Mutations in a minibinder against ureidoglycolate lyase

The target is ureidoglycolate lyase from Burkholderiales: MRRIACQSVTAENFFRFGLVIDARGATPEFINEGTTERFPDLASFDPGVQAASPVIGIYLANARTFPLRITKLERHRQASQVFIPLGMHRFVVVVAPGRETPDWEQVTAFLTSPGQGISLHRGTWHHGLVALNDADRFAVIEGRNYRGDTEEHIGQVGLWLDGPVSS

The starting design is a 78-residue minibinder: MLEKAKEELKKSEDELDAMSLVFDVLEKEGGENAEKFVEFAIRYMRKYGLNDDGYWEDFWKEKLLKYLRNKEKKEKRR

Modelled complex:
């Protein structure tokens, strides 16, 4: 039985899995007569070679119970998937490197800072959304064929994620 | 372990699996040879039809090369 703990997400430690969406430290463009700070290009949606139509959804999620058993990872090969909290809540992103199958020995959990979003690269092995508070809301951008574009892999070894120290 | 990475690349069935290998190389080899390996990987995948989708060359190459150049600039500044 193996246990993993969260580490803070950064653009550098997450780059192979996806991009971090965070305006802190970015240089704004001032528009609308100086009334608006625009932070462009924090992440792009990747529609893939079939030019998947992006769709915008809302996920309403409740807190998960920890320790959390990690038994299944999934990936989406046709398009990227973007998660942006609609609020200042944090959440956990569980990912793994791998090719045709995920590397279950390298599963890593990341904890976002309040309000940070992430975008998963096409093909990143990941666990379903791990929310930390009841009624956490997320804007999710994904390909229209999300359900048909889901590949799953079931782990053979017990893997448990410890809860983060929440606020 | 560039020769190992080239052999693993030949076993890849699609661009996403090849892309995962490129990230493995970037983590193991550092930034010095990473750009050359990315260029090798793109040429190899094109030559052997692993990039029949076409899209990954324009999109992933540009993202990876920008990452490598930014990483190299950060490493040089220390």
């Amino acid at each position: 039985m193996r246990r993993i703990a969260c580490q803070s997400v950064t653009a550098e430690n997450f780059f192979r899995f996806g991009l971090v969406i965070d305006a802190r430290g970015a240089t704004p463009e001032f528009i609308n007569e100086g009334t608006t700070e625009r932070f462009p290009d924090l992440a792009s949606f990747d529609p893939g070679v079939q030019a998947a139509s992006p769709v915008i959804g809302i996920y309403l999620a409740n807190a998960r119970t920890f320790p959390l058993r990690i038994t299944k990872l999934e990936r989406h090969r046709q398009a990227s998937q973007v998660f942006i909290p609609l609020g200042m809540h944090r959440f956990v992103v569980v990912v793994a490197p791998g090719r045709e199958t995920p590397d279950w020995e390298q599963v890593t959990a990341f904890l976002t800072s309040p309000g940070q979003g992430i975008s998963l690269h096409r093909g990143t092995w990941h666990h379903g959304l791990v929310a930390l508070n009841d009624a956490d809301r997320f804007a999710v951008i994904e390909g229209r064929n999300y359900r048909g574009d889901t590949e799953e892999h079931i782990g053979q070894v017990g893997l448990w994620l410890d809860g983060p120290v929440s606020s | 372990m560039l020769e190992k990475a080239k052999e693993e690349l030949k076993k890849s069935e699609d661009e996403l699996d090849a892309m995962s290998l490129v990230f493995d190389v970037l983590e193991k080899e550092g930034g010095e040879n990473a750009e050359k390996f990315v260029e090798f990987a793109i040429r190899y995948m094109r030559k052997y039809g692993l990039n029949d989708d076409g899209y990954w060359e324009d999109f992933w190459k540009e993202k990876l090369l920008k990452y490598l150049r930014n990483k190299e600039k950060k490493e040089k500044r220390r």

The site is rich in arginine and lies largely in loops, beside a helix bearing target E12, F15 and R16. At the start, binder D14 forms a salt bridge with target R77, binder E15 with target R122, and binder D24 and E27 with target R16. Binder F23 and Y67 rest against target F15, while binder K74 pairs with target E12. All structures and outcomes described here are a model's predictions, plausible but untested by experiment.

Each variant is compared with the parent sequence, meaning the best design up to that point. Mutations always refer to the binder.

I42M changes a helix 3 residue that has no stable contact with the target. The mutation appears to improve predicted binding and joins the parent sequence. M42 does not engage the target either, but binder L16 now reaches target G123, and binder D53 hydrogen bonds to the backbone of target G48. The flexible, unbranched methionine may let the helices settle differently, which would make the benefit indirect.

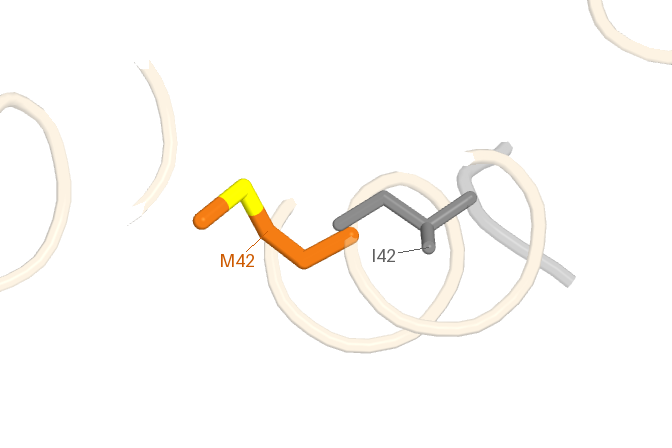
I42M, with the old side chain in gray and the new in orange; target residues, blue in close-ups, are too distant to be drawn here. Throughout, dashed lines are the polar contacts of just the one model drawn; some don't hold up in repeat predictions, and the text doesn't count them.

D14F+L21F replaces the loop aspartate paired with target R77 and a helix 2 leucine that grazes target R99. With these mutations, predicted binding comes out far weaker than for the parent sequence. The binder cannot be placed reliably, so there are no new contacts to interpret. Losing the salt bridge is a plausible cause, but the effects of the two phenylalanines cannot be separated.

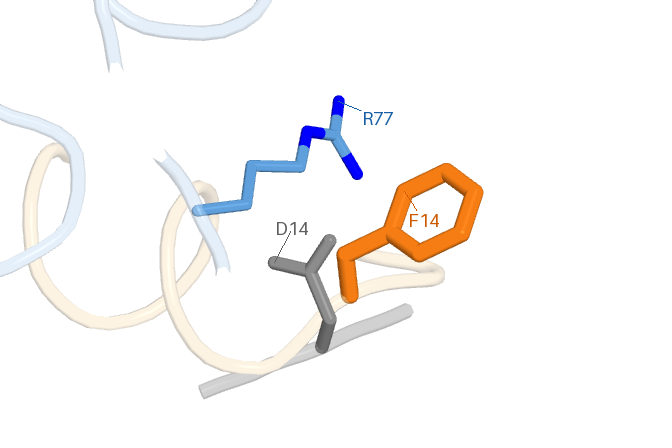
D14F, shown with target R77.

E15Q neutralizes the helix 2 glutamate that pairs with target R122. In the model, this variant looks like a worse binder than the parent sequence. Q15 still hydrogen bonds to that arginine, while binder D53 loses its hold on target G48. Glutamine has nearly the shape of glutamate, which suggests that the charge itself matters.

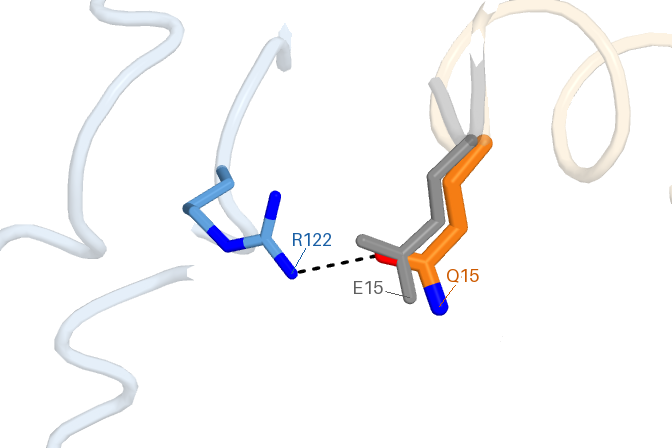
E15Q beside target R122.

E15Q+S20D combines the same change opposite target R122 with replacement of a helix 2 serine that hydrogen bonds to the backbone of target G98. The pair appears to impair predicted binding. D20 keeps the serine's bond and adds salt bridges to target R16 and R99, but Q15 hardly reaches its arginine. Whatever the new aspartate offers, it seems insufficient to offset the charge lost at position 15.

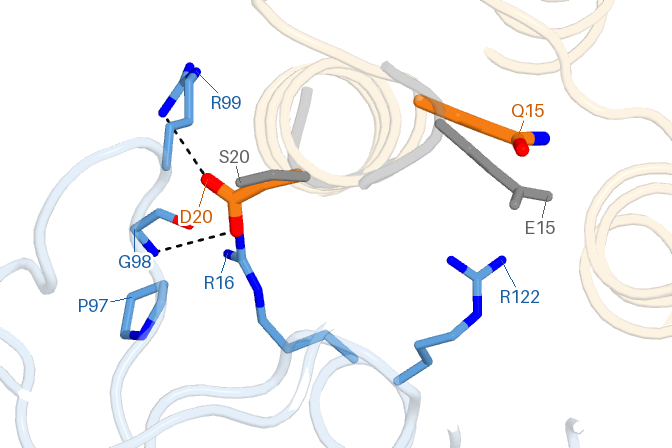
E15Q+S20D with target R16, G98, R99 and R122.

N70F puts an aromatic ring on helix 4, in place of an asparagine with no persistent target contact. With N70F, computed binding comes out weaker than for the parent sequence. The model finds no dependable arrangement of the complex, so contacts cannot explain the result.

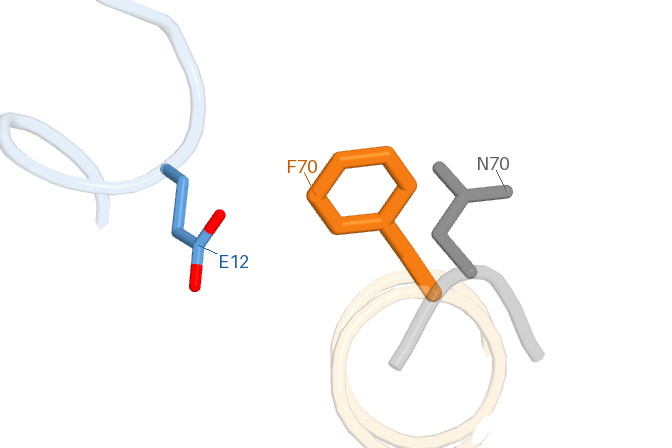
N70F near target E12, with the variant overlaid on the earlier design's pose.

L16V+S20D shortens the helix 2 leucine lying against target R77, R122 and G123, and again replaces the serine bonded to target G98. This variant looks like a better binder in the prediction, and both mutations are carried forward. V16 retains the leucine's partners. D20 keeps the hydrogen bond and bridges target R16 and R99, while binder D17 gains a salt bridge to target R77. A carboxylate between arginines is a likely source of the gain, although neither mutation is tested alone.

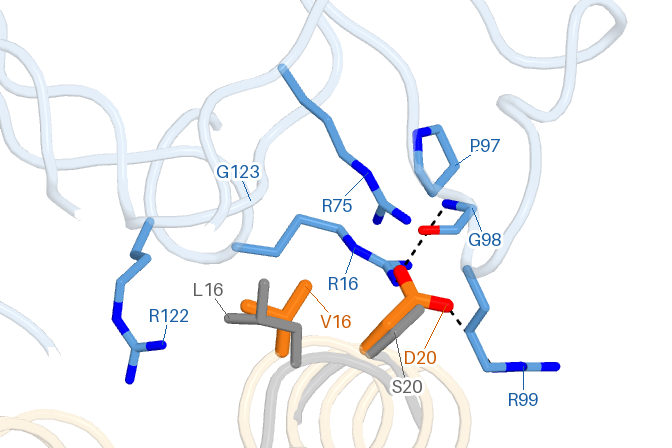
L16V+S20D among target R16, R75, G98, R99, R122 and G123.

W60S removes a large ring from helix 4. The tryptophan touches target H121 in the starting design but has no lasting target contact in the current parent sequence. W60S appears to have essentially no effect on predicted binding and is not kept. S60 also stays clear of the target, and contacts elsewhere are both gained and lost. The tryptophan probably contributes little overall.

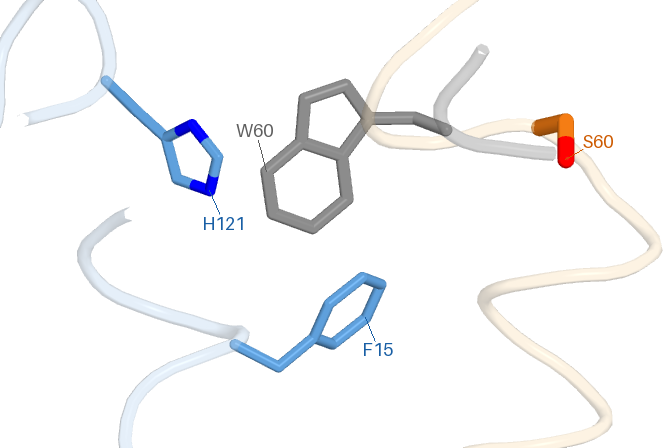
W60S with target F15 and H121.

W60F exchanges the same unengaged tryptophan for a smaller aromatic residue. With W60F, modelled binding comes out far stronger, and this variant becomes the parent sequence. Both F60 and its binder neighbor F59 now lie against target F15. On helix 2, L21 meets target R99, and D17 switches from target R77 to R75. A phenyl ring seems to fit a hydrophobic cluster that tryptophan suits poorly and serine cannot fill. An indifferent result with a small residue therefore need not mean that a position has nothing to offer.

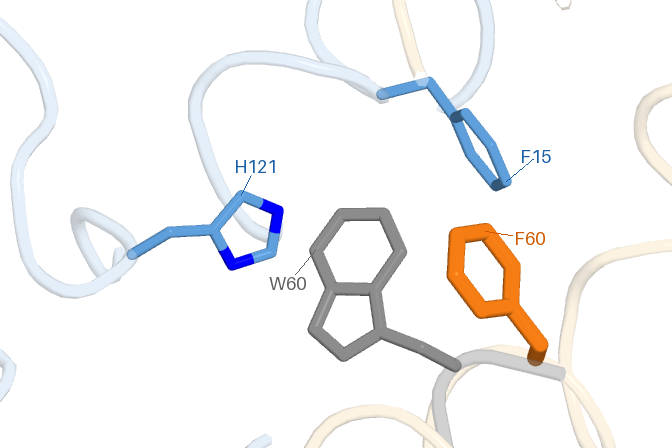
W60F with target F15 and H121.

E15V+D20E replaces the glutamate paired with target R122 and lengthens the aspartate bridging target R16 and R99. The modelled variant looks like a far worse binder than the parent sequence. V15 only brushes target R122. E20 keeps the salt bridge to target R16 and the bond to G98, but no longer forms an ion pair with R99. Either lost salt bridge could contribute, and the longer acid may fit less well between the arginines.

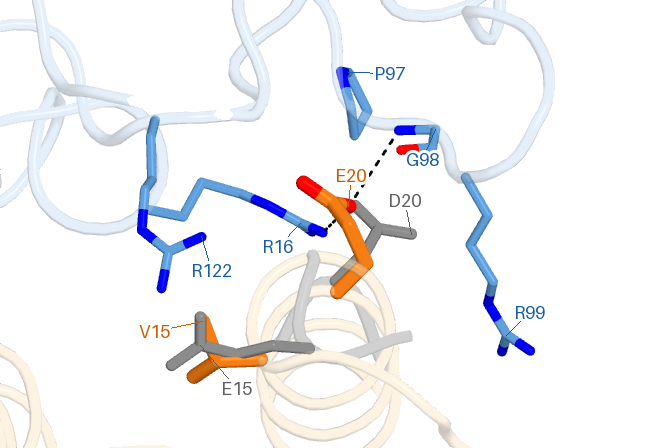
E15V+D20E with target R16, G98, R99 and R122.

D14G removes the loop side chain that pairs with target R77. It appears to impair predicted binding severely. G14 makes no stable target contact, and binder F60 slips off target F15. The missing salt bridge is the simplest explanation, consistent with D14F+L21F, though glycine may also loosen the loop leading into helix 2.

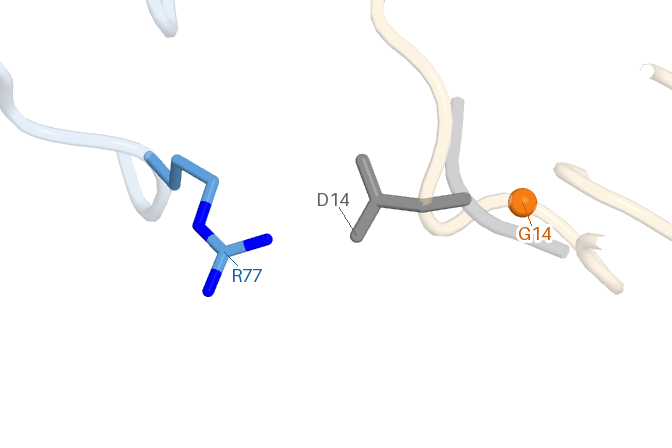
D14G beside target R77.

D53K reverses the charge of a loop residue that sits near the acidic target D46, touches target G48 and hydrogen bonds to its backbone. With D53K, predicted binding comes out far weaker than for the parent sequence. K53 finds no steady partner on the target, not even the nearby acid. The short aspartate's fit against the backbone apparently outweighs any repulsion, and a lysine side chain cannot accept a hydrogen bond in its place.

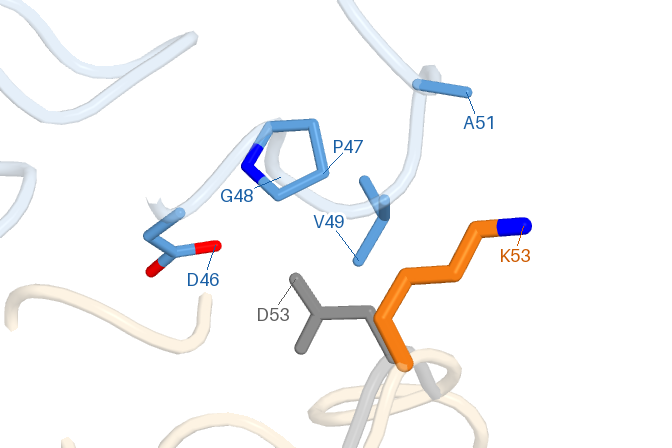
D53K with target D46, P47, G48, V49 and A51.

E15A trims the partner of target R122 down to a methyl group. This variant looks like a far worse binder than the parent sequence in the model. A15 scarcely contacts the arginine, and the salt bridges from binder D17 to target R75 and from binder D20 to target R99 also disappear. Together with the glutamine and valine variants, this points to a need for negative charge at position 15.

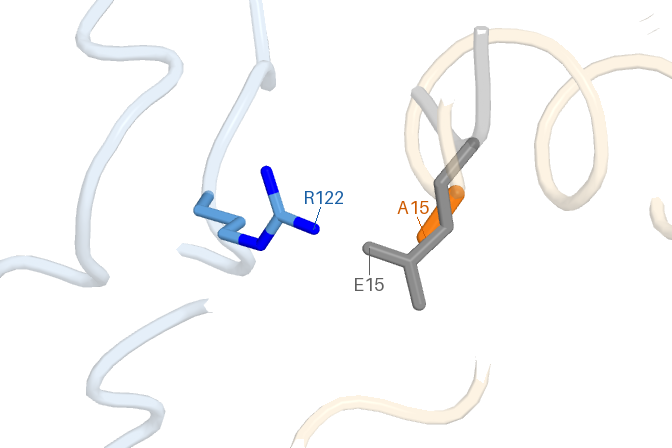
E15A beside target R122.

D17Q replaces a helix 2 aspartate that pairs with target R75 and rests on R99, but also lies near the like charge of target E100. The mutation appears to impair computed binding. Q17 hydrogen bonds to that glutamate, but its predecessor's salt bridge is gone, and binder D20 and D24 lose theirs to target R99. Relieving the repulsion seems to be worth less than preserving the network of ion pairs.

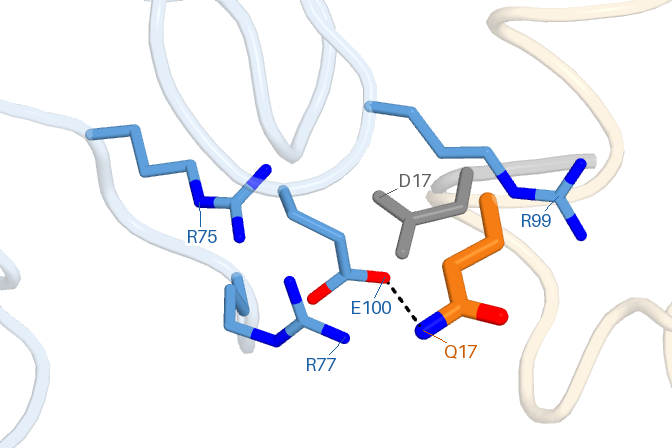
D17Q among target R75, R77, R99 and E100.

Y55K+F59I changes two aromatic residues on helix 4. Y55 lies against target D46 and hydrogen bonds to target H121, while F59 nestles among target F15, L19 and H121. With both mutations, predicted binding comes out far weaker than for the parent sequence. Neither K55 nor I59 holds a contact with the target. Broad rings probably cover this surface better than their replacements, though the share due to each mutation is unknown.

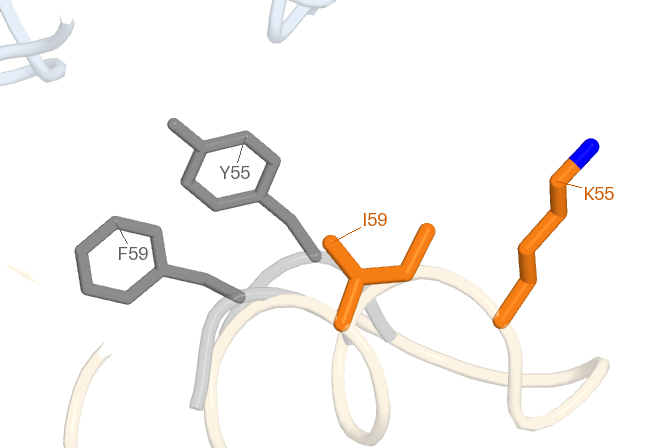
Y55K+F59I, with the old binder overlaid on the new pose and no target residue near enough to draw.

N70Y replaces the helix 4 asparagine, which in this parent sequence just grazes target E12. By prediction, the variant looks like neither a better nor a worse binder, and N70 stays. Y70 settles against target E12, while binder Y67 and K74 stop packing there, so the change may simply trade one contact for another. The contacts do not show why N70F, made on an earlier parent sequence, fares differently.

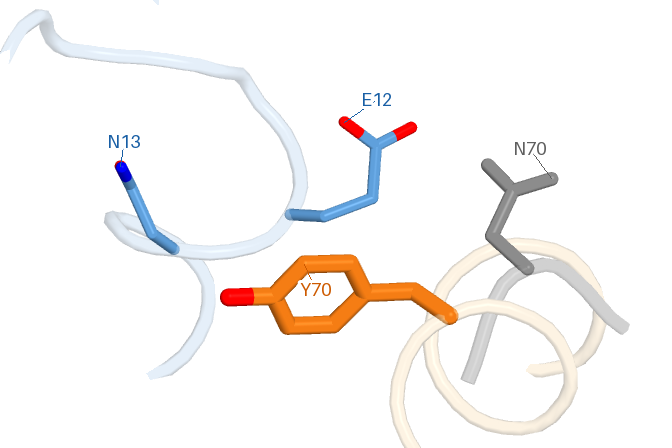
N70Y with target E12 and N13.

D17S puts a small neutral residue in place of the aspartate that pairs with target R75, near target R99 and E100. It appears to impair predicted binding. S17 still touches target R99 but cannot form a salt bridge, and binder D53 loses its bond to target G48 while gaining an ion pair with R122. As with D17Q, the likely lesson is that this mostly basic patch prefers an acid.

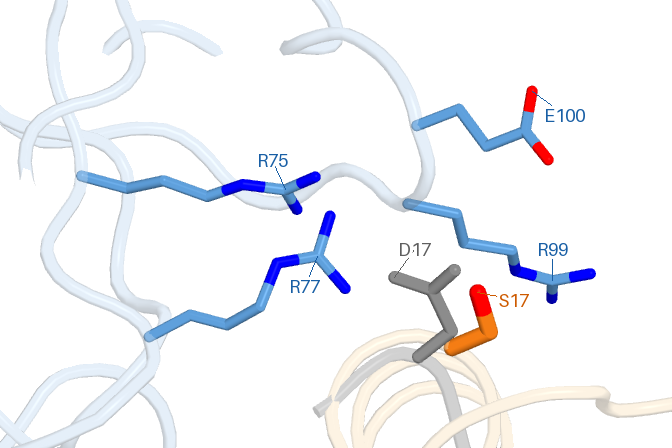
D17S among target R75, R77, R99 and E100.

The best design overall is L16V+S20D+I42M+W60F. Its interface is modelled with confidence, and it is predicted to bind far better than the starting design.

Its sequence is: MLEKAKEELKKSEDEVDAMDLVFDVLEKEGGENAEKFVEFAMRYMRKYGLNDDGYWEDFFKEKLLKYLRNKEKKEKRR

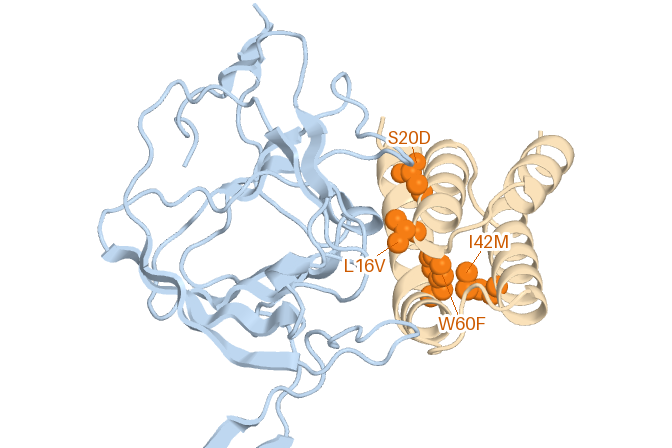
The final complex, with the target in pale blue, the binder in pale orange and side chains that differ from the start as orange spheres.

The predictions favor a binder that presents a row of acids to the target's arginines. Binder D14 faces target R77, binder E15 faces target R122, and binder D17 faces target R75. Every variant that removes one of these charges is predicted to bind less well. Aspartate at binder position 20 spans target R16 and R99, and valine suffices for packing at position 16, though their benefit is seen only in combination. Binder D24 and E27 extend the acidic row, and binder K74 pairs with target E12, but these positions are untested.

The predictions also favor aromatic residues over target F15, L19 and H121. The clearest case is phenylalanine at binder position 60, which does much better than tryptophan or serine. Binder Y55 and F59 are supported as a pair, with binder F23 and Y67 completing the cluster in the model. In the binder's loop, D53 is favored against the backbone of target G48, and away from the interface methionine is preferred to isoleucine at position 42.

The changes to avoid, on these predictions, are neutralizing the acids that face arginines, stripping the rings from positions 55 and 59 together, and replacing D17 or D53 merely because a target acid lies nearby. An aromatic residue at binder position 70 brings no expected gain.